The target is a GntR family transcriptional regulator from an Acidobacteriota bacterium.

Target sequence: MIRHEHRRGPEMAEMFTLRPAGGPIWKQIEETIRRVISSRQLRAGDPVPSVRQLARTLSVTPNTVERAYQRLIAAGVLISRRGRGTFVAEIADAANSSGREQMLQEAAMRFAAMASAVGAPLDEAVNELEAAYRRLDDVSSAAQ

Starting minibinder: SFDVDKEAEEILEEIKQSPKYKNQDPLHVAAYMGKKANKKNGGKLTNLQKIALAERLFPDEDFDAIDLALLMKKVKRYEEEDDDDFFADDDDD

A model of the two together, with the target as the first chain:
């Protein structure tokens, strides 16, 4: 009886070279995951280790891995599937949705994060966005 | 009313005296401390006060907008539960 290989390419631990002087550990984790996806060592739909599994493998705290994973989920690079774990986002969901939709989603996330940080309620944030559209409309009209 | 500098100084001393915080991610430590400070202040701290506390605790972290959104989400979770196992329990997933 022969078991099939359960890992896709090298083990995840082998993909990480964490350097104490190489900046924050969560940032190195985030950058490594982005790199292995762009190099196709992990592909869309592939599972990634749980936060606890990766933290144990890398000898870092789970909170450090969680910060990296949450940032990658916010960026649409990873997706959490309730009851099934965390996976590389589908190309159609992250990269190959129309470039227009992807640009809007990323811009909306950063806007929402800034609005939340300054304590702006949704209604205030929407009003500011509408005002920005009107200012852009004025520029376009002047170009005629 | 709330003195962010005084509270931060007390928290920094607590962090120095307890090794359990030393290897923890600063964002998560700041979220936990924001919850504790809020409870100490009768639940009356605003989001901006909790953010100001986090930035004074870890000024070198340079928290960006995504970090601050994650911070506030994590503070809210700590305030609703005394458990920080959000992704640590995803082996059920």
């Amino acid at each position: 009886m022969i078991r099939h290989e359960h890992r896709r390419g090298p083990e995840m631990a082998e993909m990480f070279t964490l350097r104490p002087a190489g900046g924050p550990i969560w940032k190195q984790i985030e950058e490594t995951i982005r790199r292995v996806i762009s190099s196709r060592q992990l592909r869309a739909g592939d599972p990634v280790p749980s936060v606890r599994q990766l933290a144990r493998t890398l000898s870092v705290t789970p909170n450090t891995v969680e910060r990296a994973y949450q940032r990658l989920i916010a960026a649409g690079v990873l997706i959490s599937r309730r009851g099934r774990g965390t996976f590389v986002a589908e190309i159609a969901d992250a990269a190959n949705s129309s470039g227009r939709e992807q640009m809007l989603q990323e811009a909306a996330m950063r806007f929402a994060a800034m609005a939340s940080a300054v304590g702006a309620p949704l209604d205030e944030a929407v009003n500011e966005l509408e005002a920005a559209y009107r200012r852009l409309d004025d520029v376009s009209s002047a170009a005629q | 009313s709330f003195d962010v500098d005084k509270e931060a100084e007390e928290i920094l001393e607590e962090i120095k005296q307890s090794p359990k915080y030393k290897n923890q991610d600063p964002l998560h430590v700041a979220a936990y401390m924001g919850k504790k400070a809020n409870k100490k202040n009768g639940g009356k701290l605003t989001n901006l006060q909790k953010i100001a506390l986090a930035e004074r605790l870890f000024p070198d972290e340079d928290f960006d907008a995504i970090d601050l959104a994650l911070l506030m989400k994590k503070v809210k979770r700590y305030e609703e539960e005394d458990d920080d196992d959000f992704f640590a329990d995803d082996d059920d997933d």

All structures and effects here come from computational prediction, and real binding may differ.

## Position 84

The binder's D84, in its acidic tail, has no lasting contact with the target. What does D84→L do? The predicted effect is negligible, and the starting sequence remains the working design. Leucine finds no partner either, so its hydrophobic side chain probably has nothing to offer here.

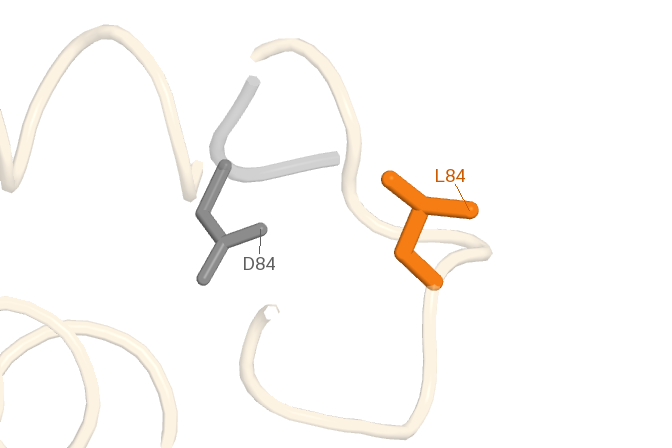
D84→L is shown with no target residue nearby; close-ups color old side chains gray, new ones orange and target residues blue. In every panel, a dashed line is a polar contact in that particular model; the text goes by what most predictions agree on, which may be fewer bonds.

## Positions 61 and 68

Binder loop residue E61 forms a salt bridge with target R67, while L68 in helix 4 grazes target A117. How do E61→F and L68→V fare together? They are predicted to destabilize the complex and are dropped. No reliable pose emerges. Phenylalanine cannot balance arginine's charge, a plausible cost, though the shorter valine may also contribute.

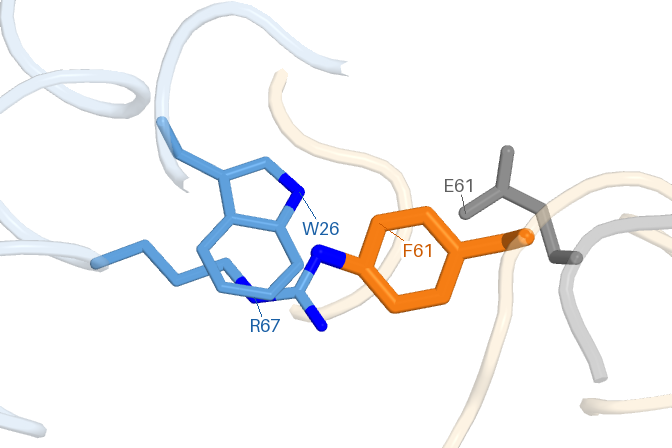
E61→F is shown with target W26 and R67.

## Positions 88 and 90

Neither A88 nor D90 in the binder's tail holds on to the target. Do A88→D and D90→T matter? The prediction hardly moves, so the working design stays. Both new residues also lack stable contacts, and the pair merely relocates a negative charge.

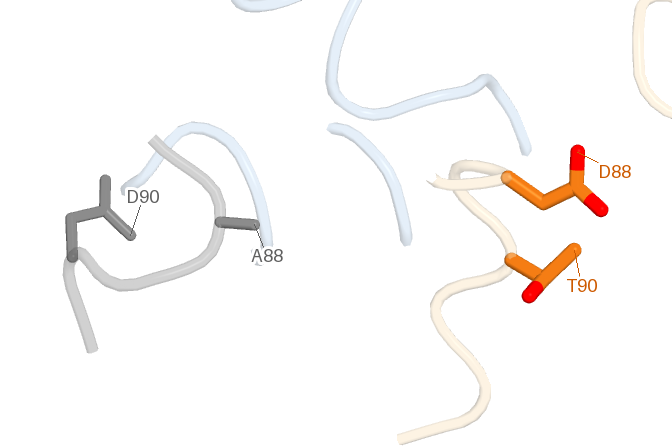
A88→D and D90→T are shown with no target residue nearby.

## Positions 24 and 28

The binder's Q24 brushes target T61 and N63. Its H28, in helix 2, lies against target N63 and R67 and hydrogen-bonds to E66. What follows from Q24→M with H28→E? The predicted effect is negative, and the variant is set aside. Its pose is uncertain, but glutamate would put a negative charge beside target E66, which may repel it.

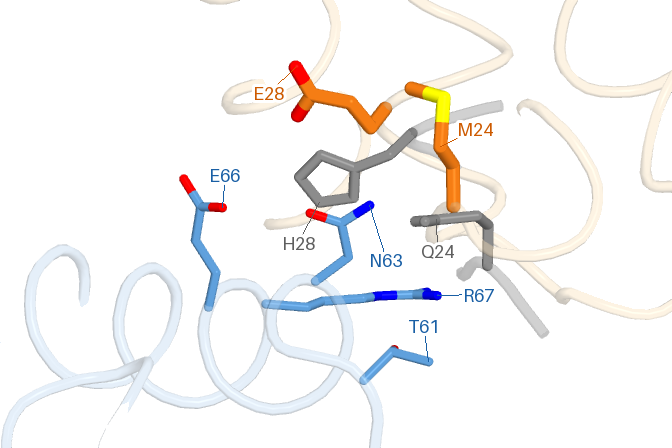
Q24→M and H28→E are shown with target T61, N63, E66 and R67.

## Position 69

A69, in binder helix 4, rests against target A113. What happens when A69→Y puts a large ring there? The mutation is predicted to stabilize the complex, and this variant becomes the working design. Tyrosine keeps the contact with A113 and reaches target S116, while binder A65 gains contact with target R110. These small target side chains probably leave room for a ring to cover surface that alanine cannot.

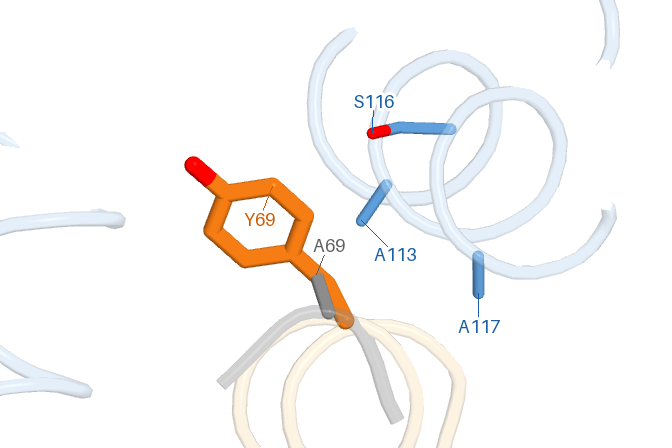
A69→Y is shown with target A113, S116 and A117.

## Positions 64 and 77

The binder's D64, just before helix 4, makes a salt bridge with target R71, and its R77 only skims target E66. Where do D64→G and R77→W lead? The predicted effect is strongly negative, so neither is kept. The binder cannot be placed with confidence. Each mutation removes a charge that complements the target, and glycine may also loosen the start of the helix.

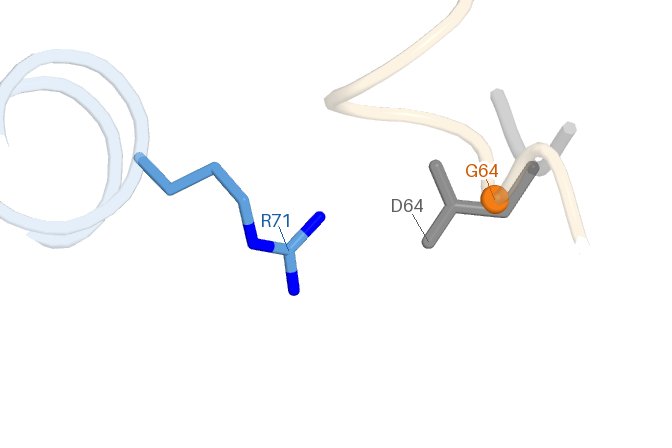
D64→G is shown with target R71.

## Positions 65 and 93

Binder A65 sits against target R110 and M114, while D93, at the tail's end, has no regular partner. What about A65→P with D93→Y? The pair is predicted to stabilize the complex and joins the working design. Proline keeps both contacts, and tyrosine settles against target V51. Proline often suits a helix's first turn, and the aromatic ring may anchor the tail, but their contributions cannot be separated.

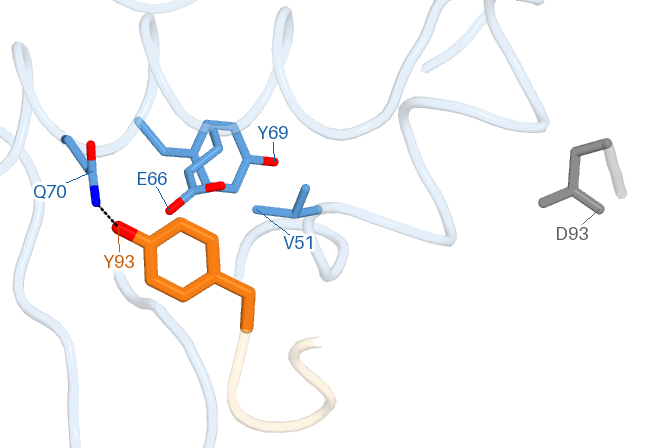
D93→Y is shown with the target's V51, E66, Y69 and Q70.

## Positions 28 and 69

The binder's H28 touches target N63 and hydrogen-bonds to E66, and its Y69 covers target A113 and S116. How does the complex respond to H28→D and Y69→A? It is predicted to be greatly destabilized, and both mutations are discarded. Aspartate hydrogen-bonds to N63 but loses E66, alanine keeps only A113, and binder D25 loses its packing against N63. Undoing the tyrosine probably explains part of this, and an acid near E66 may add to it.

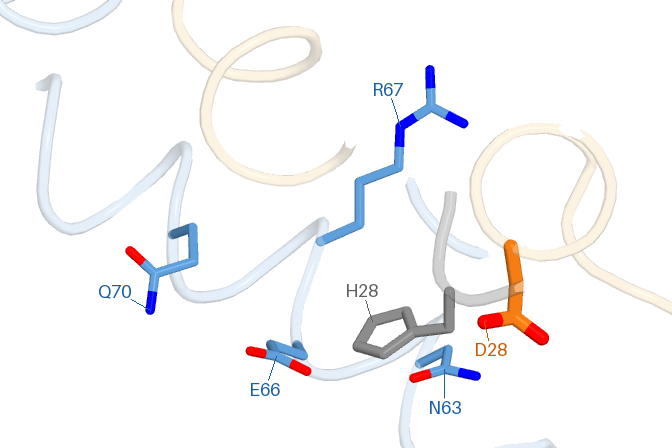
H28→D is shown with target N63, E66, R67 and Q70.

## Positions 61 and 65

Binder E61 pairs with target R67, and binder P65 nestles against target R110 and M114. What comes of E61→R and P65→T? The predicted effect is large and negative, leaving the working design as it was. With no dependable pose, the cause is uncertain: arginine would face a like charge, and threonine gives up proline's rigid, nonpolar ring.

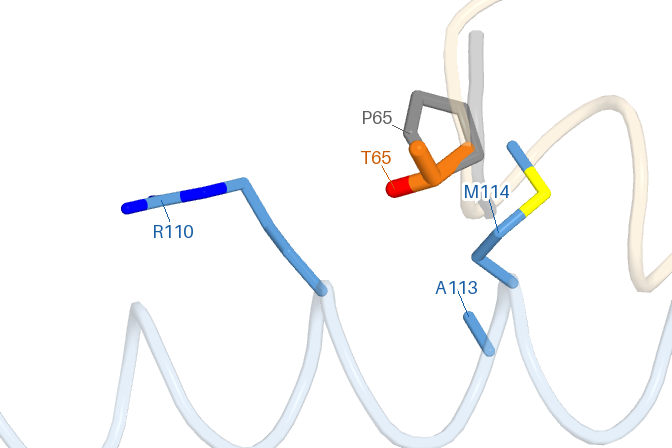
P65→T is shown with target R110, A113 and M114.

## Position 9

E9, in binder helix 1, makes no persistent target contact. Does reversing its charge with E9→K register? Predicted stability is about the same, and the mutation is not adopted. Binder Q24 picks up a contact with target T61, but the lysine itself stays unengaged, which probably explains the indifference.

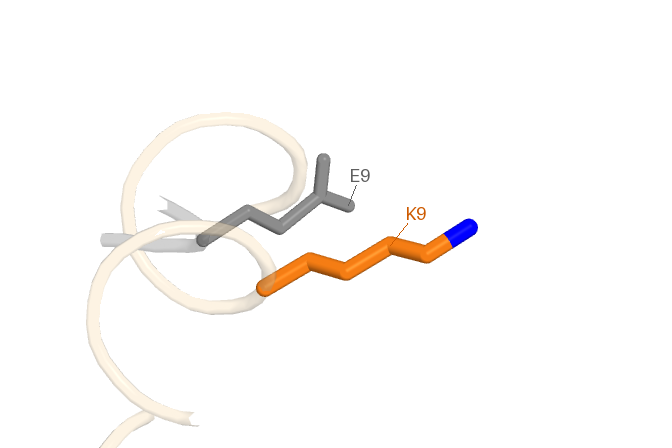
E9→K is shown with no target residue nearby.

## Positions 24 and 65

In the working design, Q24 hydrogen-bonds to target N63, and P65 contacts target R110 and M114. What do Q24→L and P65→D bring? They are predicted to destabilize the complex severely and are not retained. Leucine only grazes N63, and aspartate keeps M114 but not R110.

The binder shifts: its L48 moves from target V118 to A117, and its N47 loses both. New contacts, from binder D25 to target N63 and binder Y69 to target A74, evidently do not compensate. Leucine's side chain cannot hydrogen-bond, and a charge may sit poorly against methionine.

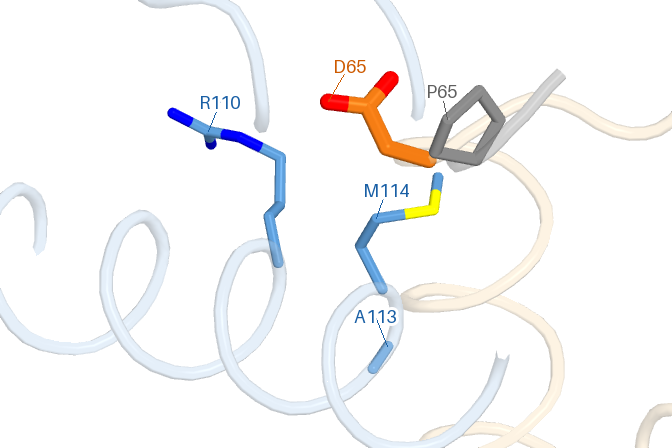
P65→D is shown with target R110, A113 and M114.

## Positions 63 and 74

Binder loop residue F63 lightly touches target R67, and K74 in helix 4 forms a salt bridge with target E66. What is the result of F63→Y and K74→I? The predicted effect is positive, and this becomes the working design.

Tyrosine still only brushes R67, and isoleucine has no stable target contact, so neither directly explains the gain. Elsewhere, binder R77 takes over the bridge to E66, binder K73 hydrogen-bonds to target Q70, and binder Y93 meets target P62. This rearrangement may be what helps.

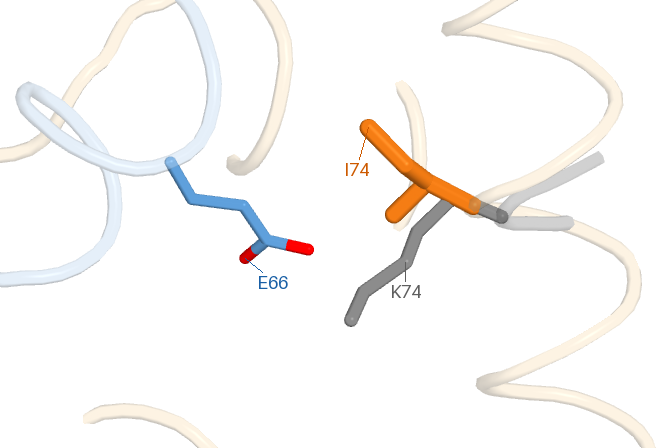
K74→I is shown with target E66.

## Positions 72 and 73

In binder helix 4, M72 leans on target A117 and K73 hydrogen-bonds to target Q70. How do M72→F and K73→E turn out? Strong destabilization is predicted, so the working design stands. Phenylalanine still touches A117, but glutamate loses Q70, and binder N47 and I51 lose their hold on the target's A117–V118 patch. The rigid ring may push helix 3 away, although the charge reversal could matter as much.

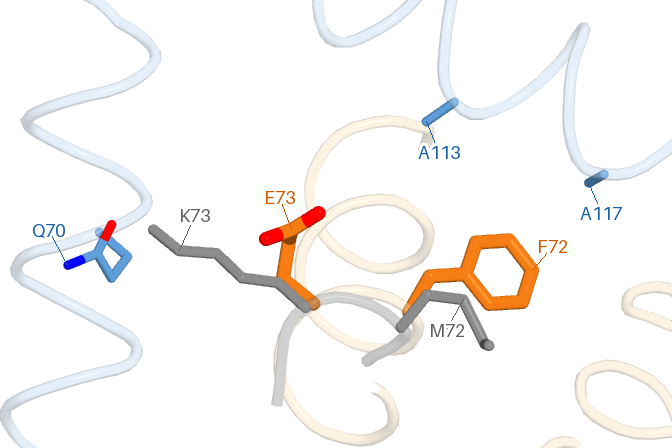
M72→F and K73→E are shown with target Q70, A113 and A117.

## Positions 47 and 90

N47, in binder helix 3, hydrogen-bonds to the backbone of target A117 and touches V118, while binder D90 skims target T61. What changes with N47→R and D90→Q? The predicted effect is roughly neutral, and neither is carried forward. Arginine preserves asparagine's contacts and adds target G119 and the S116 backbone, while glutamine meets target N63. Binder L70 gains target R71, but binder I66 and Y93 lose target A74 and P62, respectively, so gains and losses may cancel.

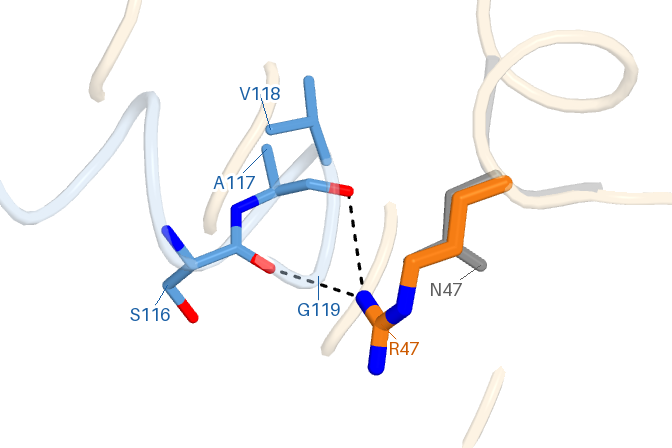
N47→R is shown with target S116, A117, V118 and G119.

## Positions 47 and 72

Binder N47 holds target V118 and the A117 backbone, and binder M72 also contacts A117. What if the mutations are N47→L and M72→I? The predicted effect is sharply negative, and both are rejected. Leucine disengages, isoleucine only grazes target M109, and the pose shifts. Binder L70 gains target R71, but binder I51, P65 and I66 lose target A117, R110 and A74, respectively. Unlike asparagine or arginine, leucine has no side-chain hydrogen-bond donor, and branched isoleucine may fit less well than flexible methionine.

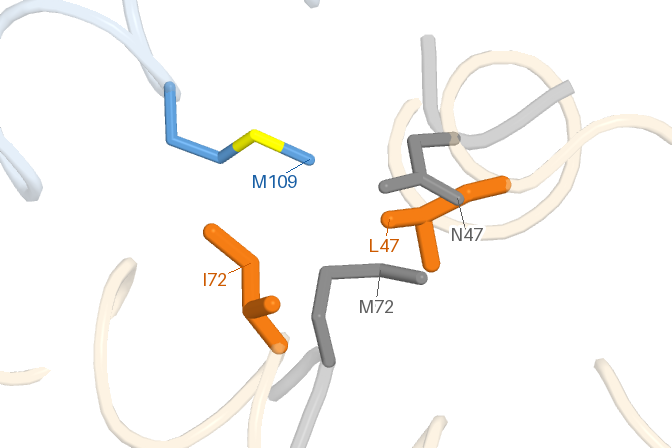
N47→L and M72→I are shown with target M109.

## Position 70

The binder's L70, in helix 4, lies against target Q70, near R67 and R71. What does L70→D do there? It is predicted to destabilize the complex greatly and is dropped. No trustworthy pose remains. Despite the nearby arginines, this position seems to need nonpolar packing, and aspartate is costly to bury and a poor helix former.

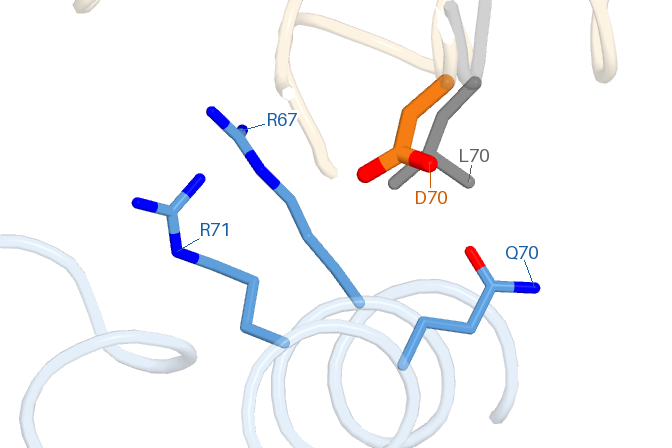
L70→D is shown with target R67, Q70 and R71.

## What this target wants

The best design overall carries A65→P, A69→Y, D93→Y, F63→Y and K74→I. Its complex is predicted to be far more stable than the starting one, with a confidently modelled interface.

Final sequence: SFDVDKEAEEILEEIKQSPKYKNQDPLHVAAYMGKKANKKNGGKLTNLQKIALAERLFPDEDYDPIDLYLLMKIVKRYEEEDDDDFFADDDDY

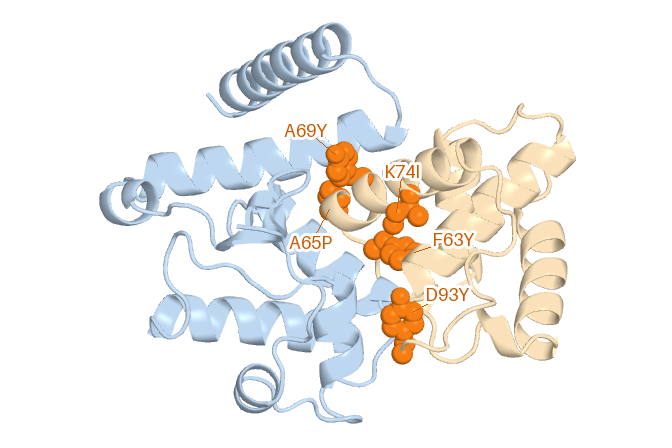
The final complex shows the target in pale blue, the binder in pale orange and the mutated side chains as orange spheres.

Along the target's R110–V118 stretch, the predictions favor largely nonpolar packing from binder L48, I51, P65, L68, Y69 and M72, with a hydrogen-bond donor at 47 to meet the target backbone. Tyrosine at 69 is the only gain traced to a single mutation.

Along the target's N63–R71 stretch, they favor complementary charges and hydrogen bonds. Binder D25, E61, D64 and D67 face target R67 and R71, binder H28 and R77 engage target E66, and binder Q24 and K73 bond to target N63 and Q70. Binder L27, I66 and L70 supply nonpolar packing, while Y93 reaches target R52, T61 and P62.

The predictions argue most directly against aspartate at binder position 70. Paired mutations also caution against acids at 28, 65 or 73, removing the acids at 61 or 64, nonpolar replacements at 24, 47 or 77, and ringed or branched residues at 72. The changes tried at 9, 84, 88 and 90 make little predicted difference.